# Fitting a nanobody to a fungal gamma-glutamylcyclotransferase

How does a binder cover an oily patch while satisfying the charges and exposed backbone around it? That was the problem posed by this site on a putative gamma-glutamylcyclotransferase from Sordariomycetes, where helices bearing tryptophan, leucine and phenylalanine sit beside polar loops. Structures and outcomes here were computed, not measured, with each mutation judged by comparing predicted interfaces.

Target: MAASSQPRPLFVYGTLRALPLLAWALTGDATKISTVEAFVHPAKVSGYARYTVNYRDYPAVIKKDDHEVDGFILLLETKSQRKKLDDFEGDLYTPTAILATLDDGTTMEADIYLWGGDFEALSTEPWELDTFIKERLEDWLDLFEGMELVGESDTE

Starting nanobody: QVQLQESGGGLVQPGGSLRLSCAASGSLSNFLVVGWYRQVPGKERELVATISRAGFTKFADSARGRFTISRGNAKNTVYLQMNNLKPEDTAVYYCWSVDGTSDLEETWGQGTQVTVSS

Predicted structure:
Amino acid sequence: MAASSQPRPLFVYGTLRALPLLAWALTGDATKISTVEAFVHPAKVSGYARYTVNYRDYPAVIKKDDHEVDGFILLLETKSQRKKLDDFEGDLYTPTAILATLDDGTTMEADIYLWGGDFEALSTEPWELDTFIKERLEDWLDLFEGMELVGESDTE
Amino acid sequence: QVQLQESGGGLVQPGGSLRLSCAASGSLSNFLVVGWYRQVPGKERELVATISRAGFTKFADSARGRFTISRGNAKNTVYLQMNNLKPEDTAVYYCWSVDGTSDLEETWGQGTQVTVSS
């Protein structure tokens, strides 16, 4: 019996918490919210802090004692789905192993997108998901409107 | 600020092919979308093709099936392969990119002329 090809659980704390954007990033269709909600499990990670990246719509997380970050654990089904999210986040982030705590108090090993860029690019201001959704999400979705992924398989 | 420089334009006969290149002064991996627009004098710039970091693409109807877009291995180059060129493809072609600034700031190249004529 072949071992599961499922990727490691992934903790998301920033723009991918906006479900239409998550749906687009995984499927190319921002309206497939119900599809991606099946992957989503609220969680928290201790020992890290989320900050605004100066002049950007997205946040960054760095190691920070006595801090906690709220977000989602994504239980993805395929490595292709994981690769799409890694590509969406880009080279400024390094997937890094952490221990997340779910709402029921259980823990799970997962990866977090740790900031790999210049620390001077970070502000000490908190990044707020609701502000992103209200003020920026529509522009991001308009940018991606009509894009398709030809020939891609999600079975990997 | 990253700068974009196009190359590969020129004169070609109808039915011919050209490959445009766009080189960035830094990594394009920091941009959300990269692609190509074109402009005929007196008209607005129009989308030709775009590609996201994850490989999602979009093409104008006039380009679909004839053009392909790809990113280079060095992550600082994007290519537009144009096949079966027609006189109506004559335009200045601009490399274009968008990053994740608070207003989704656009960056434009200086353009390269493509002329399809016998």

Numbering is sequential along each chain. The nanobody's Leu32 and Val33 covered the target helix around Leu143, its CDR2 loop followed target residues 145–149, and CDR3 reached toward target Asp57 and Arg136. Each mutant was built from and compared with the template, the best design so far.

## G100A

G100A left computed binding about level and was not kept. This CDR3 position retained its backbone hydrogen bond to target Asp57, while the new methyl group touched target Tyr58 and Trp140 without evident benefit.

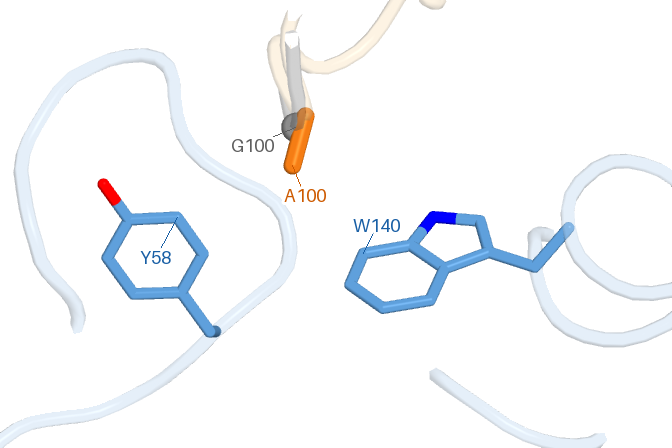
G100A beside target Tyr58 and Trp140, with the old residue gray, the new one orange and target residues blue. Each close-up shows one of several predicted models, with close polar atoms joined by dashes; a bond that most other predictions lack is treated as absent in the text.

## R53E

R53E came out far behind in the prediction. In CDR2, Arg53 had hydrogen-bonded to the backbone of target Asp87 and Phe88. Glutamate cannot donate such bonds and may be repelled by this acidic stretch, though its placement was uncertain.

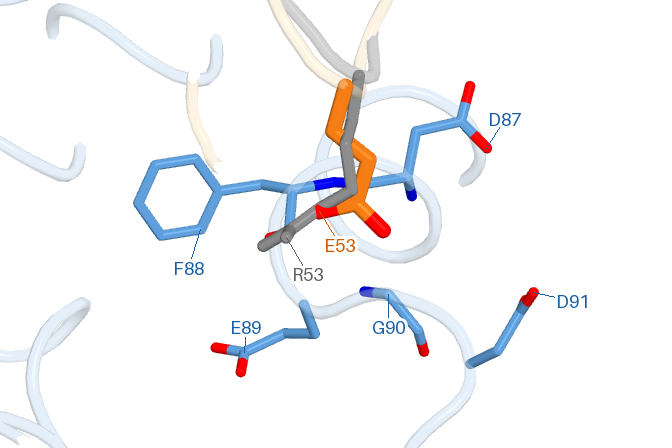
R53E laid onto the template's pose, near target Asp87, Phe88 and Glu89.

## R53F

R53F also brought a large predicted loss, with no reliable pose. Since phenylalanine is uncharged, the simplest explanation for both mutants is the removal of arginine's positive charge and hydrogen-bond donors.

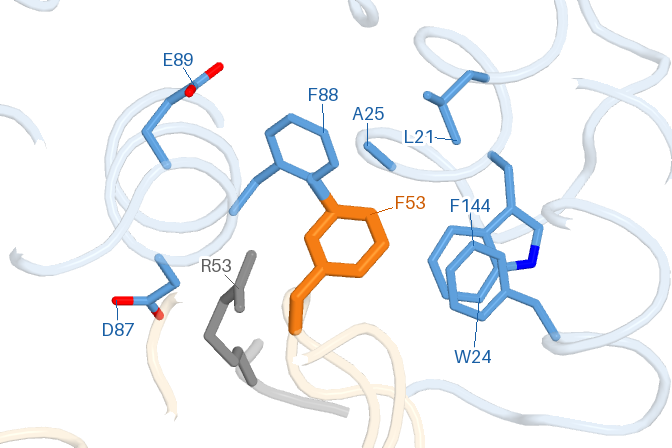
R53F with target Trp24, Asp87 and Phe88.

## K58L

Computed binding fell sharply with K58L in CDR2. Leucine still lay against target Gly146 and Met147, but lysine's hydrogen bond to the target's Glu145 backbone disappeared, suggesting that the charged tip mattered.

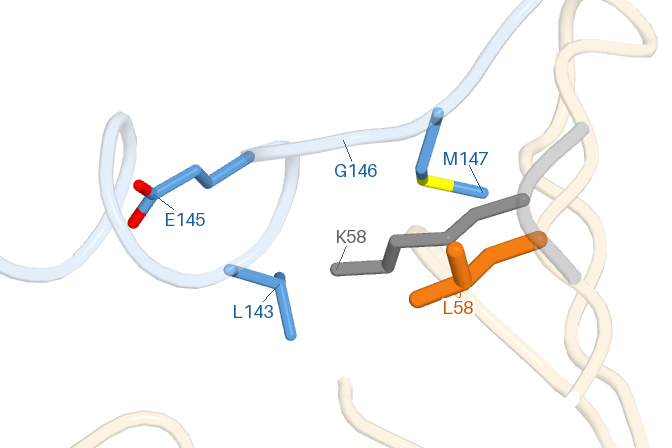
K58L alongside target Glu145, Gly146 and Met147.

## G100V

G100V produced a large predicted loss. Like alanine, valine reached target Tyr58 and Trp140, but it gave up the backbone bond to target Asp57. Branching so near the main chain may have displaced the loop.

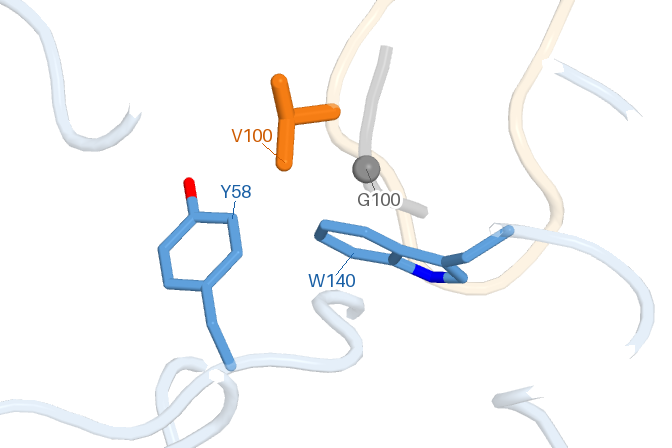
G100V next to target Tyr58 and Trp140.

## L104Y

The prediction put L104Y far behind. Leucine in CDR3 had rested on target Asp139 and Trp140, whereas tyrosine only grazed target Arg136, perhaps being too large for that space. Binder Arg53 also lost touch with target Gly90.

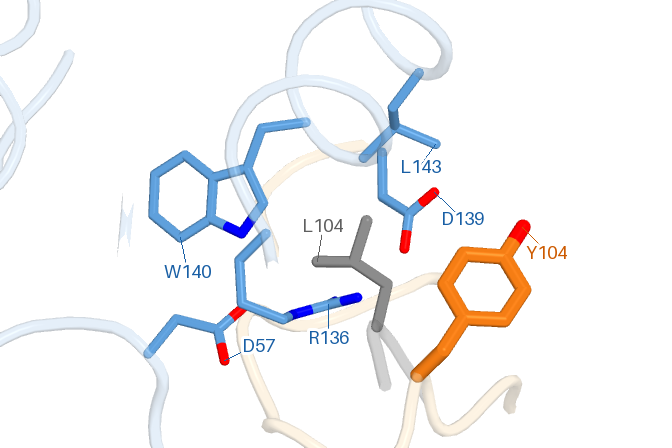
L104Y with target Arg136, Asp139 and Trp140.

## S102E

S102E made little difference to the prediction and was set aside. This CDR3 residue kept its backbone-mediated bond with target Arg136 and added packing and a backbone hydrogen bond with target Tyr55. Why these brought no gain is unclear.

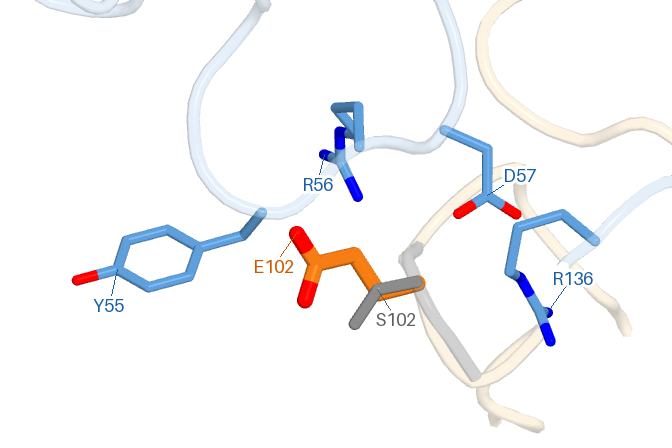
S102E near target Tyr55 and Arg136.

## F56L

With F56L, computed binding went down steeply. The CDR2 phenylalanine had nestled between target Trp24, Thr27 and Gly28 and the target's 147–149 stretch. Leucine could not be placed with confidence, and may be a poor substitute for a flat ring bridging these segments.

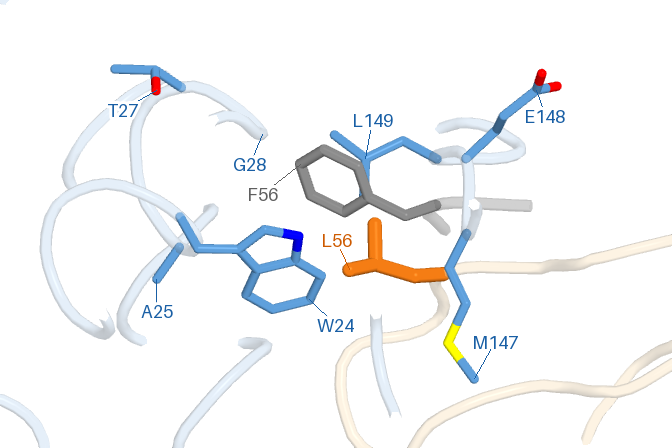
F56L among target Trp24, Thr27, Met147 and Leu149.

## F56Q

F56Q came out behind in the prediction, though less severely. Glutamine held on to target Trp24 and residues 147–149 but missed Thr27 and Gly28, again suggesting a poorer fit than the ring. Binder Arg53 lost its bond to target Asp87, which binder Ala54 now touched.

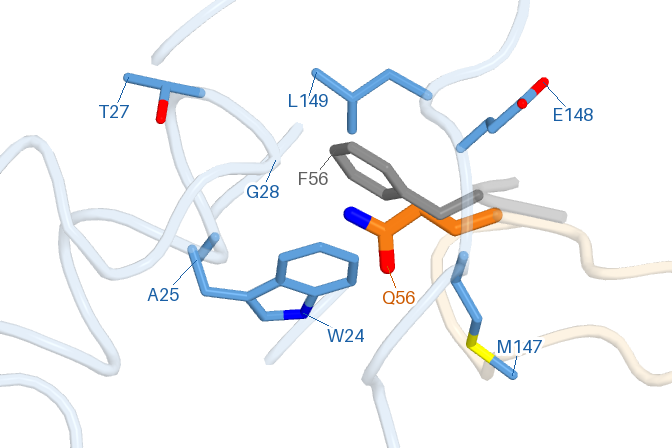
F56Q with target Trp24, Thr27, Gly28 and Met147.

## D99G

D99G was a predicted draw, so the template stood. Aspartate had only brushed target Arg56, which now formed backbone-mediated bonds with binder Gly99 and Thr101 and a salt bridge with binder Asp103. However, CDR3 lost its bonds to target Asp57 and Arg136, plausibly cancelling those additions.

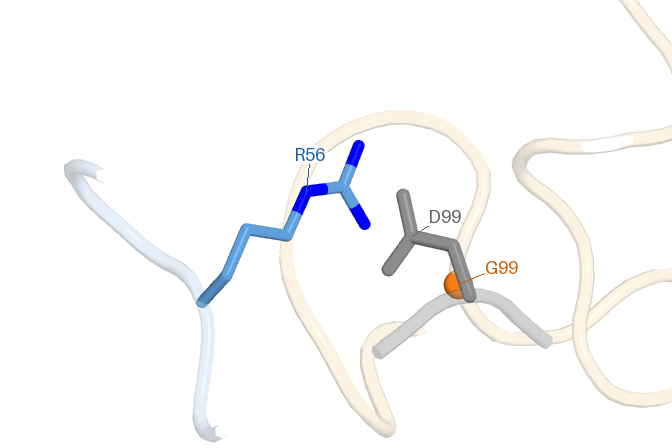
D99G beside target Arg56.

## L32I

Computed binding held steady with L32I, which was not adopted. Isoleucine in CDR1 covered target Trp140, Leu143 and Phe144 as leucine had, and binder Leu104 picked up target Leu143. Either hydrophobic shape apparently suited this surface.

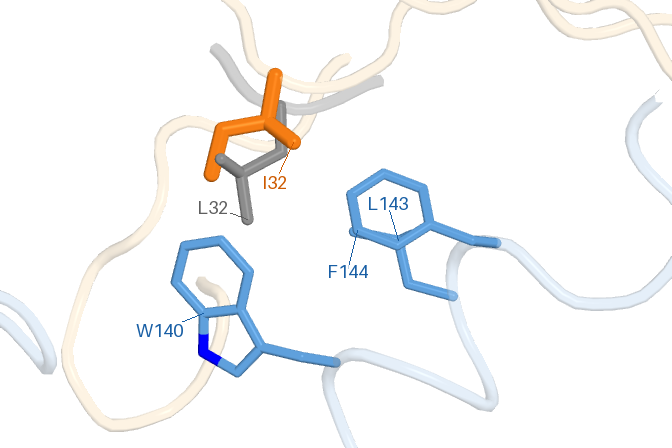
L32I against target Trp140, Leu143 and Phe144.

## G100R

G100R finished roughly even in the prediction and was not retained. Like valine, arginine met target Tyr58 and Trp140 and lost the Asp57 bond, but it also formed a salt bridge with target Glu89 and bonded to the target's Phe88 backbone. Binder Arg53 meanwhile let go of target Phe88 and Gly90, so gains and losses probably balanced.

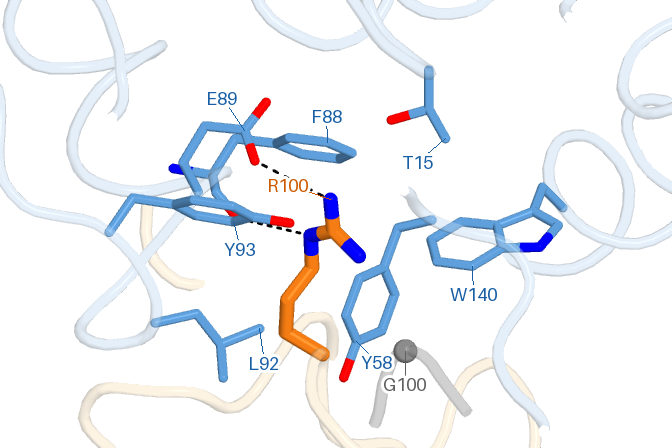
G100R near target Tyr58, Phe88, Glu89 and Trp140, with the template laid onto the new pose.

## I51N

I51N gave a predicted loss. Isoleucine had scarcely reached target Met147, and asparagine made no lasting contact, although binder Arg64 gained a salt bridge to target Glu148. These contacts do not explain the result; a polar residue here may have unsettled CDR2's own packing.

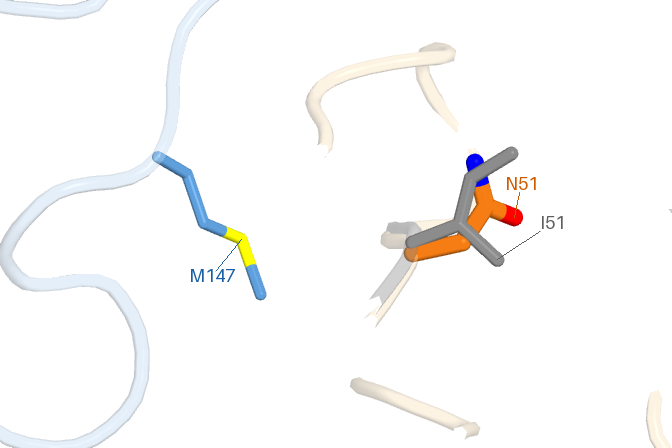
I51N near target Met147.

## V33Y

V33Y sent computed binding far down. The compact CDR1 valine had fitted against target Leu143, Phe144 and Met147. Tyrosine probably overfilled that space, but there was no dependable pose to confirm it.

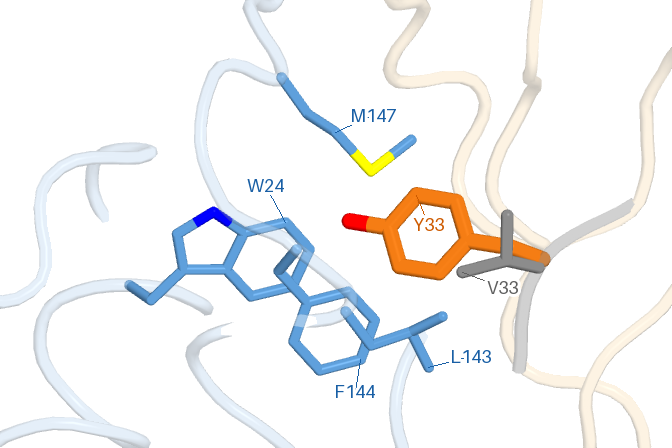
V33Y laid onto the template's pose, with target Leu143, Phe144 and Met147.

## S102P

S102P came out ahead in the prediction and became the template. Proline preserved the backbone-mediated bond with target Arg136 and leaned against target Arg56. Binder Thr101 gained its own bond to Arg136, while binder Leu104 slipped off target Trp140. Because proline restricts backbone rotation, it may have held CDR3 in a favorable shape.

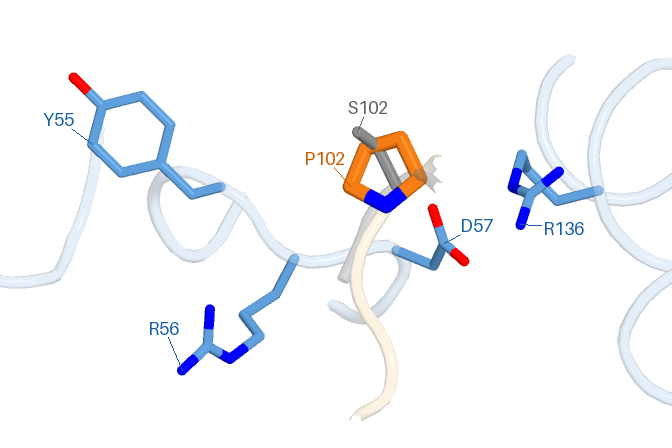
S102P with target Arg56 and Arg136.

## G100A on the S102P template

This time G100A delivered a predicted gain and was carried forward. As before, alanine kept the backbone bond to target Asp57 and added contact with target Tyr58 and Trp140. The same mutation had been neutral with Ser102, so its value depended on the proline, which perhaps steadied the methyl group against the rings.

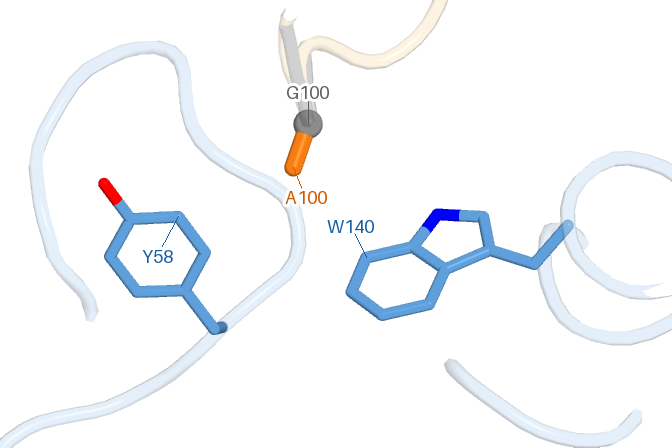
G100A beside target Tyr58 and Trp140.

## L32E

L32E fell far behind the template in the prediction. Glutamate retained target Trp140 but lost Leu143 and Phe144, probably because burying a charge on an oily surface is costly. Binder Leu104 regained target Trp140, but binder Asn30, Phe56 and Lys75 lost their packing with target Leu92, Thr27 and Asp91, respectively.

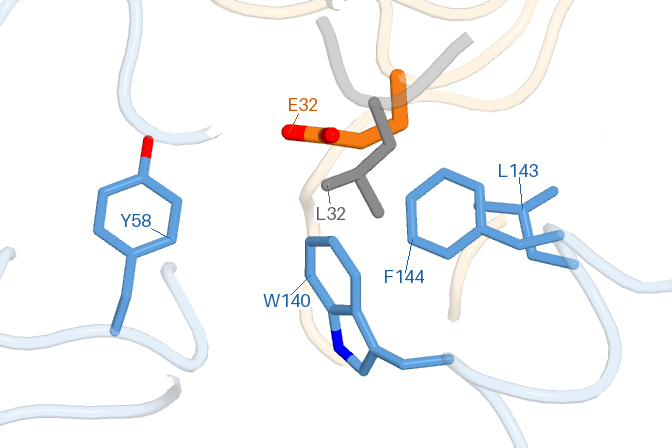
L32E with target Trp140, Leu143 and Phe144.

## F56I

A large predicted loss followed F56I. Like glutamine, isoleucine kept target Trp24 and residues 147–149 but lost Thr27 and Gly28. Binder Ala54 met target Phe88, while binder Arg53 lost its bond to target Asp87 and binder Thr101 left target Arg56. Both aliphatic replacements fared poorly, suggesting that position 56 needed the ring's shape beyond simple hydrophobicity.

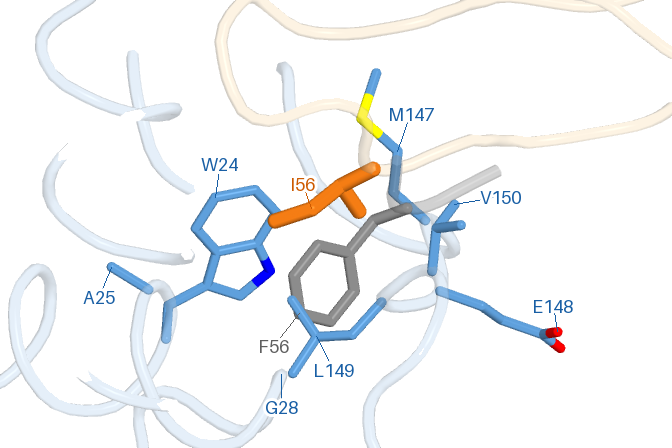
F56I among target Trp24, Gly28, Met147 and Leu149.

## S102P+G100A

The best design was S102P+G100A, which came out far ahead of the starting nanobody in the prediction and had a confidently modelled interface.

Final nanobody: QVQLQESGGGLVQPGGSLRLSCAASGSLSNFLVVGWYRQVPGKERELVATISRAGFTKFADSARGRFTISRGNAKNTVYLQMNNLKPEDTAVYYCWSVDATPDLEETWGQGTQVTVSS

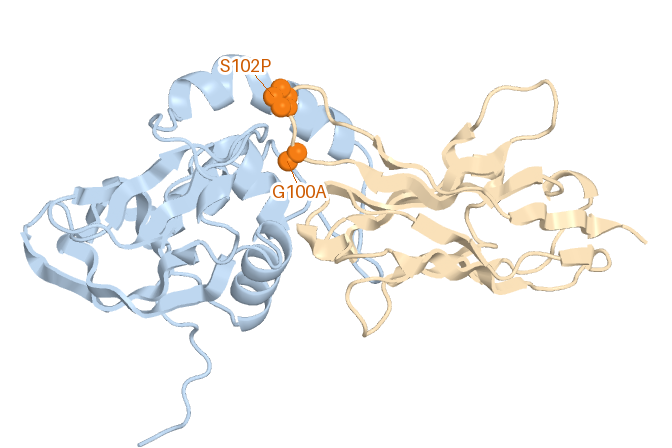
The final complex, with the target pale blue, the nanobody pale orange and the Ala100 and Pro102 side chains as orange spheres.

## What this target wants from a binder

The predictions favored compact hydrophobic side chains over the target's Trp140, Leu143 and Phe144: leucine or isoleucine at binder position 32, valine at 33, and leucine nearby at 104. In CDR2, they favored Phe56 bridging target Trp24 and the 147–149 loop, flanked by Arg53 and Lys58 donating hydrogen bonds to target backbone. In CDR3, they preferred Pro102 together with a small Ala100, which reached the target's aromatic rings while keeping its backbone bond to target Asp57.

The predictions argued against a negative charge at binder position 32, bulky tyrosine at 33 or 104, branched valine at 100 and polar asparagine at 51, as well as every replacement tried at 53, 56 and 58. Extra contacts alone did not ensure a predicted gain, especially when they came at the expense of existing hydrogen bonds.